Side-chain replacements in an antibody against Campylobacter acyl carrier protein

The target was acyl carrier protein from Campylobacter, a small protein that carries growing chains during fatty acid synthesis. Its site comprised short helices and adjoining loops, with acidic residues beside a hydrophobic patch.

Target sequence: MDLIQKFFDNIGRSDIDKNSKNLLSDGIIDSMDIVSLVAEIEKYYNKPLKSDFIKAEYFENFNTIQQMIMENIK

Starting antibody Fv: VH: EVQLVQSGAEVKKPGESLKISCKGSGYTFTDYYIGWVRQMPGKGLEWMGIISPRRSRTRYSPSFQGQVTISADKSITTAYLQWSSLKASDTAMYYCARIPLESLSLIFDLWGQGTLVTVSS VL: DIVMTQTPLSSPVTLGQPASISCRSSQSPELPYLEKFRSWLQQRPGQPPRLLIYEVSNRFSGVPDRFSGSGAGTDFTLKISRVEAEDVGVYYCMQVSGGSITFGGGTKVEIK

Predicted starting complex, target first:
């Protein structure tokens, strides 16, 4: 959770925290936020995220983003 | 019928202000970004910026930041492109287009008919 | 910022013959996920643009199967297997990178 907060902070979205829900579906983040967020994640892990595991449903809260990352880095 | 209908052609003088509109109908307006694209006479397409009407969040192309204002009024399902002081170099066709909010592909799946803006002395 | 270079600038084609349009990014996508944000648009004379291909190779609804897209790295390509009269117009590639949308300069397809 702290790592995901760092990713949001780095893309200029410190207004988003671990209690935020429905991020994409409520328009709190947009597709360009997602592009920036994925770039931060790939930079941190120094490897590409697999496109098969990058789905809109993962970008709704910190838990689902963390799940996407864990499924992707294996 | 799903459509984006833009305001009519404009003939203006340098230094005048202008606000053109793009009205969405036949769909849920707040499910889509509205983007603005410039096409100068005989030239290609240039992205100007987008707005999410749901939260009124805008993003501008670096080339257009500070040059135009993009806004929306979701109560009348309308997006706007606005200049405070037009220049002759603003003469162009201006398109609005929508991007699905939940799409990760950032695609323009529907385009308005265009608004021709002519700025001349 | 990234520059998208299209070739050729003009493609005169005999009816029924293939056409191929290339788009080159000035910089490789840093990450494979960014390839997903590559599209092709068609602008017929006197009309607004319309989406043909998204995510490099997916045809948009109502687009004939004679249109196909492919590519990787800095290069991606639109092909028309057999050009028809209705295919006359200008074709633009599009890419999203760095929070910006970039268009190529356009390729005019015309019947000779």
């Amino acid at each position: 959770m702290d790592l995901i907060q760092k990713f949001f902070d780095n893309i200029g979205r410190s207004d988003i925290d671990k209690n935020s829900k429905n991020l994409l579906s409520d328009g709190i983040i947009d597709s360009m936020d997602i592009v920036s967020l994925v770039a931060e994640i790939e930079k941190y892990y120094n490897k590409p995220l697999k496109s098969d595991f990058i789905k809109a449903e993962y970008f709704e809260n910190f838990n689902t983003i963390q799940q996407m990352i864990m499924e992707n880095i294996k | 019928e799903v459509q984006l209908v833009q305001s009519g052609a404009e003939v203006k003088k340098p230094g005048e202000s202008l606000k053109i509109s793009c009205k969405g109908s036949g769909y849920t307006f707040t499910d889509y970004y509205i983007g603005w694209v410039r096409q100068m006479p005989g030239k290609g397409l240039e992205w100007m910026g987008i707005i999410s009407p749901r939260r009124s969040r805008t993003r501008y192309s670096p080339s257009f930041q500070g040059q135009v204002t993009i806004s929306a009024d979701k109560s009348i399902t309308t997006a706007y492109l606005q200049w405070s002081s037009l220049k002759a170099s603003d003469t162009a066709m201006y398109y609005c287009a929508r991007i699905p909010l939940e799409s990760l592909s950032l695609i323009f799946d529907l385009w308005g008919q265009g608004t021709l803006v002519t700025v001349s002395s | 910022d990234i520059v998208m270079t299209q070739t050729p600038l003009s493609s005169p084609v005999t009816l029924g013959q293939p056409a191929s349009i290339s788009c080159r990014s000035s910089q490789s996508p840093e990450l494979p996920y960014l390839e997903k944000f590559r599209s092709w648009l068609q602008q017929r004379p006197g009309q607004p643009p319309r989406l043909l291909i998204y995510e490099v190779s997916n045809r948009f609804s109502g687009v004939p199967d004679r249109f196909s897209g492919s590519g990787a790295g800095t290069d991606f390509t639109l092909k028309i297997s057999r050009v028809e009269a209705e295919d006359v117009g200008v074709y633009y590639c599009m890419q999203v990178s760095g929070g910006s949308i970039t268009f190529g300069g356009g390729t005019k397809v015309e019947i000779k």

All structures and effects on binding were computed, and none was measured. Numbering runs sequentially along each chain. Antibody residues are marked heavy or light, and all others belong to the target. Each design was built on and compared with the best so far, called the reference, which at first was the starting antibody.

The first design changed heavy Leu104 to Trp in CDR-H3, where the leucine lay against target Ile34, Ile54, Lys55 and Ala56. Predicted affinity stayed about level, and leucine was kept. The tryptophan held on to only Ile34 and Ile54, so its larger ring apparently bought no extra packing.

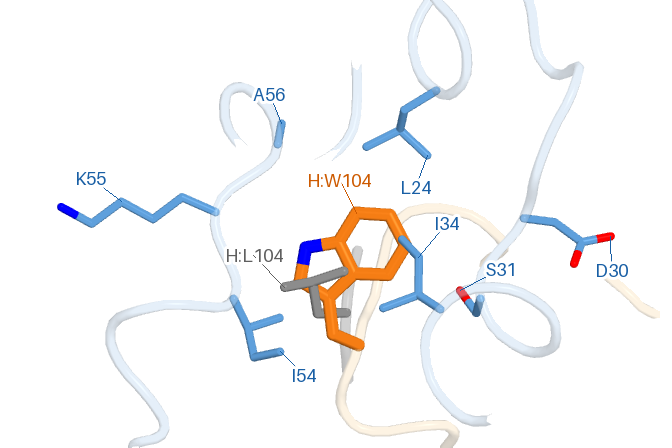
Heavy Leu104 to Trp near target Ile34 and Ile54, with the old side chain gray, the new one orange and target residues blue. In every panel, a dashed line is a polar contact in that particular model; the description keeps to bonds found in a majority of the models.

In CDR-L1, light Leu31 to Val shortened a side chain that rested on target Ala39. The predicted effect was neutral, leaving the reference unchanged. Valine touched Glu42 instead, perhaps an even trade.

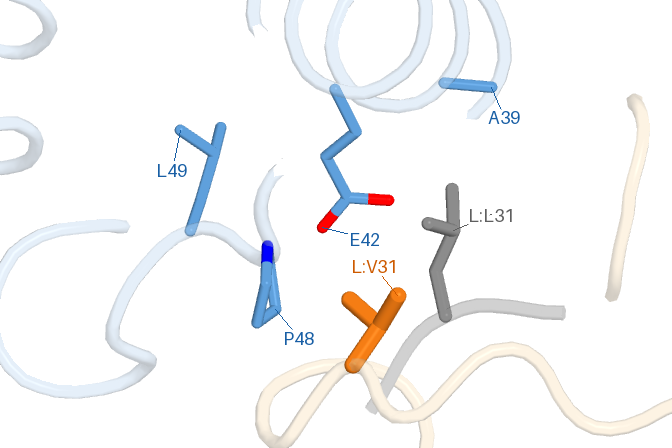
Light Leu31 to Val, with target Ala39 and Glu42.

Next came heavy Tyr33 to Glu in CDR-H1. The tyrosine had leaned on target Asp30 and hydrogen-bonded to the backbone of Ser31. The predicted gain was large, and this design became the reference. Glutamate kept the backbone bond, added one to the Ser31 side chain and fitted against that residue, while heavy Arg54 reached Leu24 and Gly27. A carboxylate can accept hydrogen bonds from both an amide and a hydroxyl, which probably outweighed the cost of sitting near the negative Asp30.

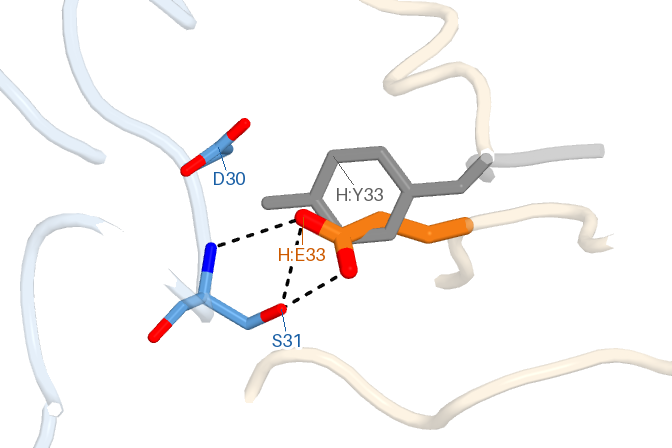
Heavy Tyr33 to Glu, with target Asp30 and Ser31.

One design paired light Pro32 to Ser with light Tyr33 to Leu. The proline had grazed target Glu42 and Pro48, while the tyrosine contacted Val38, Glu42 and Ile54 and bonded to Glu42 through its backbone. Predicted binding was much the same, and neither replacement was retained. Serine hydrogen-bonded to Glu42 and the Leu49 backbone, and leucine covered Val38 and Ala39, so gains may have balanced losses.

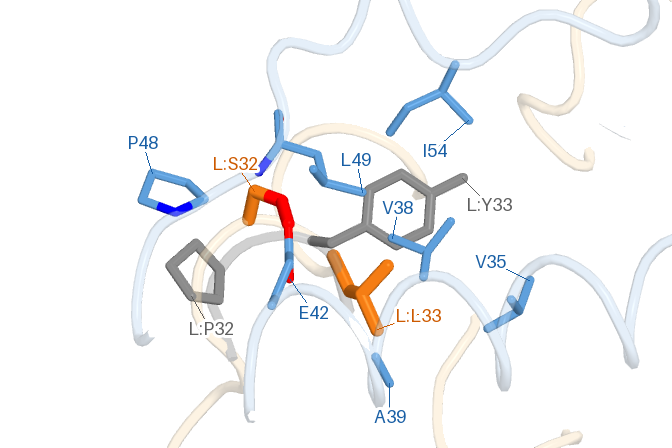
Light Pro32 to Ser and Tyr33 to Leu, with target Val38, Ala39, Glu42 and Leu49.

Heavy Arg59 to Ile altered a CDR-H2 residue that formed salt bridges with target Asp30 and Asp33 and lay against Met32. Predicted affinity fell sharply, so arginine stayed. Isoleucine preserved only the Met32 contact. The likely cause was the loss of charge pairing with the aspartates, which a hydrocarbon side chain cannot supply.

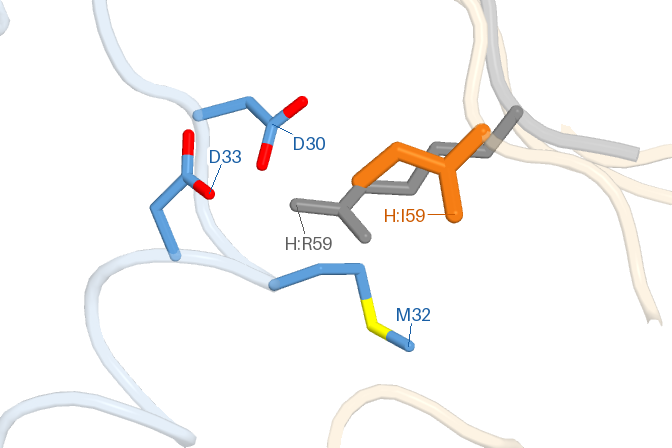
Heavy Arg59 to Ile, with target Asp30, Met32 and Asp33.

Light Gly98 to Val added a side chain at a CDR-L3 position without consistent target contact. It was predicted to stabilize the complex and was carried forward. Valine only brushed Val35, Ser36 and Ala39, but light Pro32 now met Ala39, and light Leu34 gained contact with Val38 and a backbone hydrogen bond to Glu42. The benefit may therefore have been indirect, through better seating of CDR-L1.

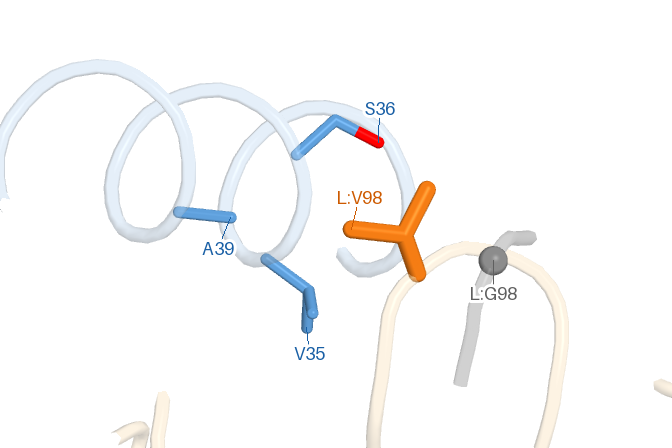
Light Gly98 to Val, with target Val35, Ser36 and Ala39.

Heavy Ser52 to Asn enlarged a CDR-H2 residue that just reached target Asp30. This design was a poorer predicted binder and was set aside. Asparagine skimmed Gly27, Ile29 and Asp30, while light Pro32 lost Ala39 and light Tyr33 lost Lys47 and Pro48. Other contacts formed, however, leaving the cause unclear.

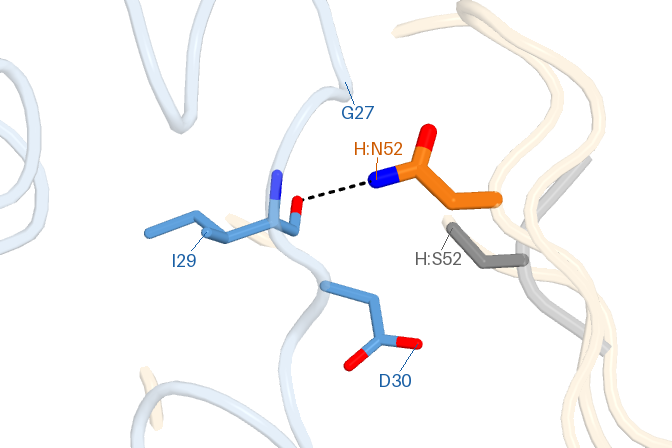
Heavy Ser52 to Asn, with target Gly27, Ile29 and Asp30.

Light Pro29 to Leu changed a CDR-L1 residue that had no regular partner on the target. Predicted affinity hardly moved, and the reference stood. Leucine found no partner either, consistent with a position outside the interface.

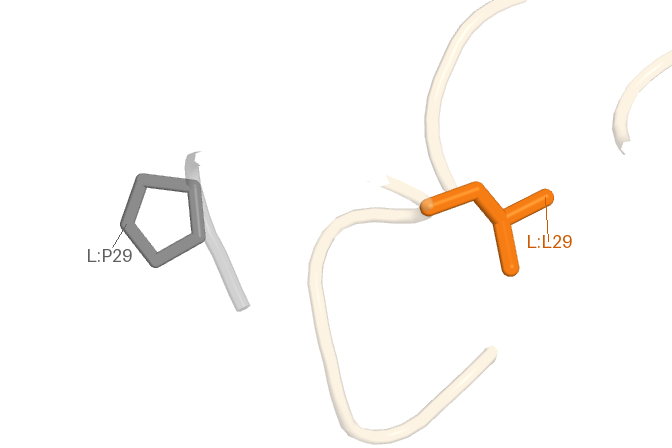
Light Pro29 to Leu, with the old binder overlaid on the new pose and no target residue close enough to draw.

In CDR-L3, light Val96 to Tyr replaced a side chain touching target Val35. There was no clear predicted gain or loss, and valine remained. Tyrosine kept Val35, reached Met32 and hydrogen-bonded to Ser31, but the backbones of light Tyr33 and Leu34 lost their bonds to Glu42. What one loop gained, its neighbor may have paid for.

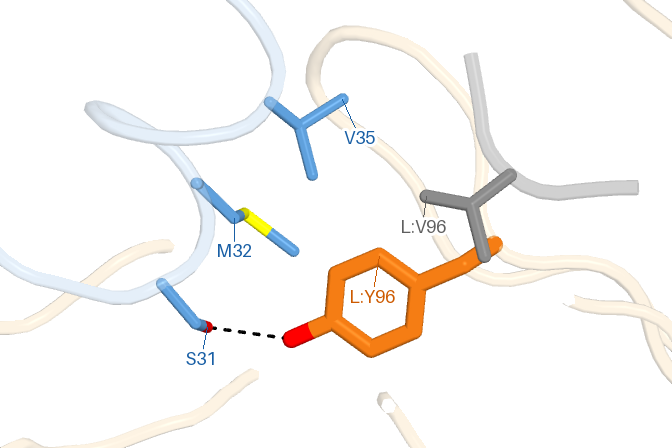
Light Val96 to Tyr, with target Ser31, Met32 and Val35.

Heavy Arg54 to Val exchanged a CDR-H2 residue that hydrogen-bonded to the backbone of target Leu24 and rested on Gly27. The predicted effect was negligible, and the replacement was not kept. Valine retained only the Gly27 contact, suggesting that this arginine's charge and hydrogen bond contributed little overall.

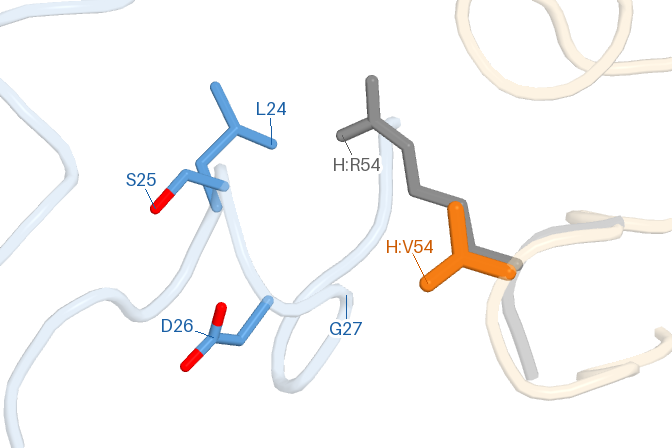
Heavy Arg54 to Val, with target Leu24 and Gly27.

Heavy Leu101 to Trp involved a CDR-H3 residue with no lasting target contact. It was predicted to destabilize the complex and was dropped. Tryptophan pressed against Leu24, Gly27 and Asp30 and bonded to the Leu24 backbone. Meanwhile, heavy Arg54 lost its own bond there, and light Pro32 and Leu34 came off Ala39. The bulky ring may have disturbed the wider fit.

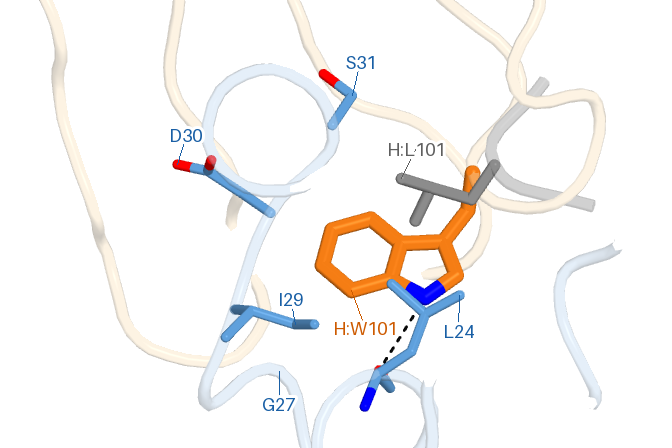
Heavy Leu101 to Trp, with target Leu24, Gly27 and Asp30.

Another design combined heavy Arg54 to Ile with light Pro32 to Ser. The arginine had engaged target Leu24 and Gly27, and the proline Ala39. The result was a comparable predicted binder, so the reference held. Isoleucine lay along Asp26 and Gly27, while serine made only glancing contact with Glu42 and Pro48. The separate effects could not be told apart.

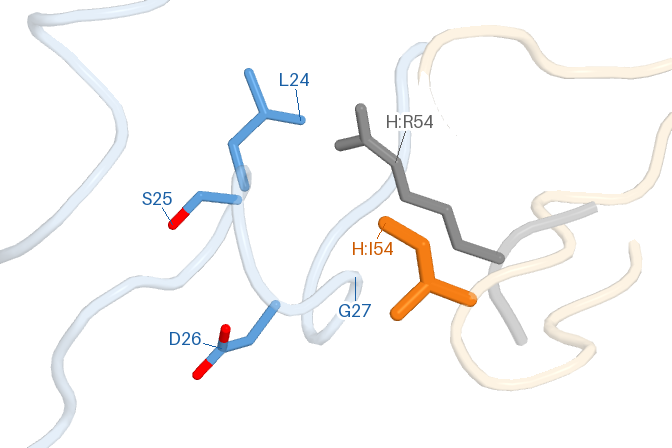
Heavy Arg54 to Ile, with target Leu24, Asp26 and Gly27.

Heavy Ser52 to Asn was then paired with heavy Arg54 to Ile. In the reference, the serine grazed target Asp30, and the arginine contacted Leu24 and Gly27. Predicted affinity rose, and both replacements entered the reference. Asparagine lightly touched Ile29 and Asp30, and isoleucine settled on Asp26 and Gly27. Heavy Glu33 no longer sat close to the like charge of Asp30, while heavy Glu102 and light Lys36 gained hydrogen bonds to the backbones of Ala56 and Ser51, respectively. Since the asparagine alone had brought a predicted loss, and the isoleucine's earlier pairing had been neutral, the two may have reshaped CDR-H2 jointly.

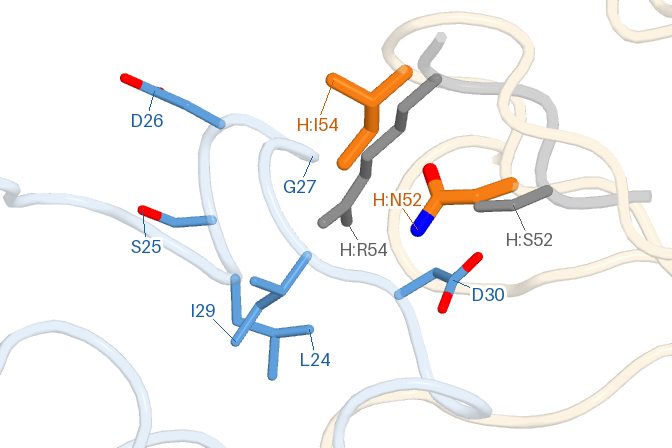
Heavy Ser52 to Asn and Arg54 to Ile, with target Asp26, Gly27, Ile29 and Asp30.

Heavy Ser103 to Phe came together with light Lys36 to Ser. The heavy-chain serine had brushed target Ile54 and Lys55, and the lysine had lain against Ser51 and Ile54, bonding to their backbones. Predicted binding was about unchanged, and neither was adopted. Phenylalanine made no persistent contact, and the new serine held only Ser51, suggesting a tolerant edge of the interface.

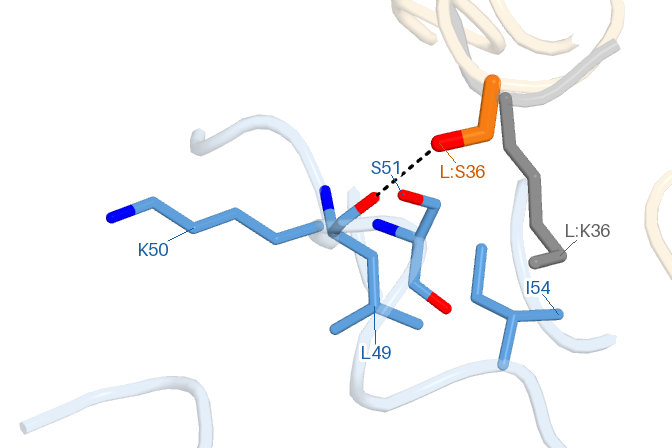
Light Lys36 to Ser, with target Ser51 and Ile54.

Light Leu34 to Tyr replaced a residue that covered target Val35, Val38 and Ala39 and bonded to Glu42 through its backbone. The predicted effect was neutral, and leucine stayed. Tyrosine kept only Ala39, while heavy Arg55 picked up Ile28. The contacts did not explain why the thinner packing cost so little.

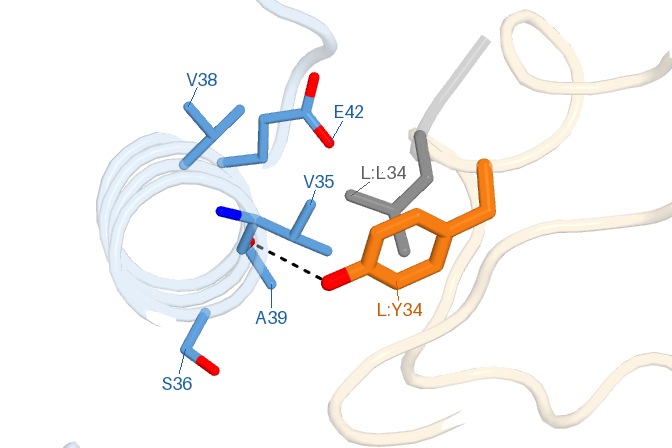
Light Leu34 to Tyr, with target Val35, Val38, Ala39 and Glu42.

The best design overall carried heavy Tyr33 to Glu, heavy Ser52 to Asn, heavy Arg54 to Ile and light Gly98 to Val. It was a far better predicted binder than the starting antibody, and its interface was modelled with confidence.

Its sequence: VH: EVQLVQSGAEVKKPGESLKISCKGSGYTFTDYEIGWVRQMPGKGLEWMGIINPIRSRTRYSPSFQGQVTISADKSITTAYLQWSSLKASDTAMYYCARIPLESLSLIFDLWGQGTLVTVSS VL: DIVMTQTPLSSPVTLGQPASISCRSSQSPELPYLEKFRSWLQQRPGQPPRLLIYEVSNRFSGVPDRFSGSGAGTDFTLKISRVEAEDVGVYYCMQVSVGSITFGGGTKVEIK

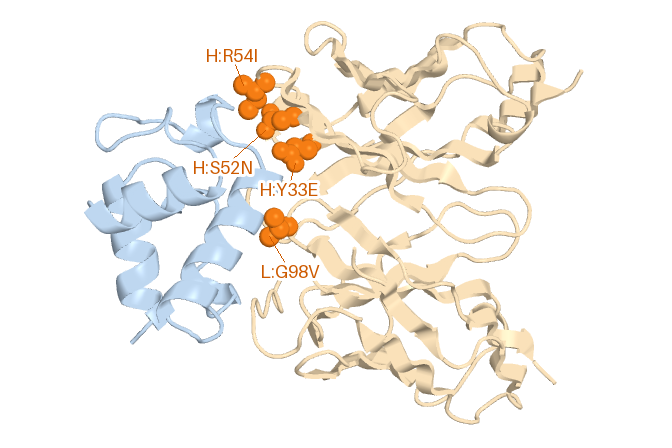
The final complex, with the target pale blue, the antibody pale orange and side chains that differ from the start as orange spheres.

For this target, the predictions favored above all a polar match to the stretch from Asp30 to Asp33: a hydrogen-bond acceptor, heavy Glu33, facing Ser31, and a positive side chain, heavy Arg59, pairing with the aspartates alongside heavy Arg57. They also favored heavy Asn52 and Ile54 together beside the loop around Gly27, and a compact hydrophobic residue, light Val98, near Val35 and Ala39. Nonpolar packing completed the modelled interface, with heavy Trp47, heavy Ile50 and light Ile101 around Met32, heavy Leu104 on Ile34 and Ile54, and light Leu34 and Phe37 on Val35 and Val38.

The predictions argued against trading heavy Arg59 for a hydrophobic residue, putting a bulky ring at heavy position 101, or introducing heavy Asn52 alone. Larger aromatic side chains at heavy position 104 or light positions 34 and 96 offered no predicted advantage.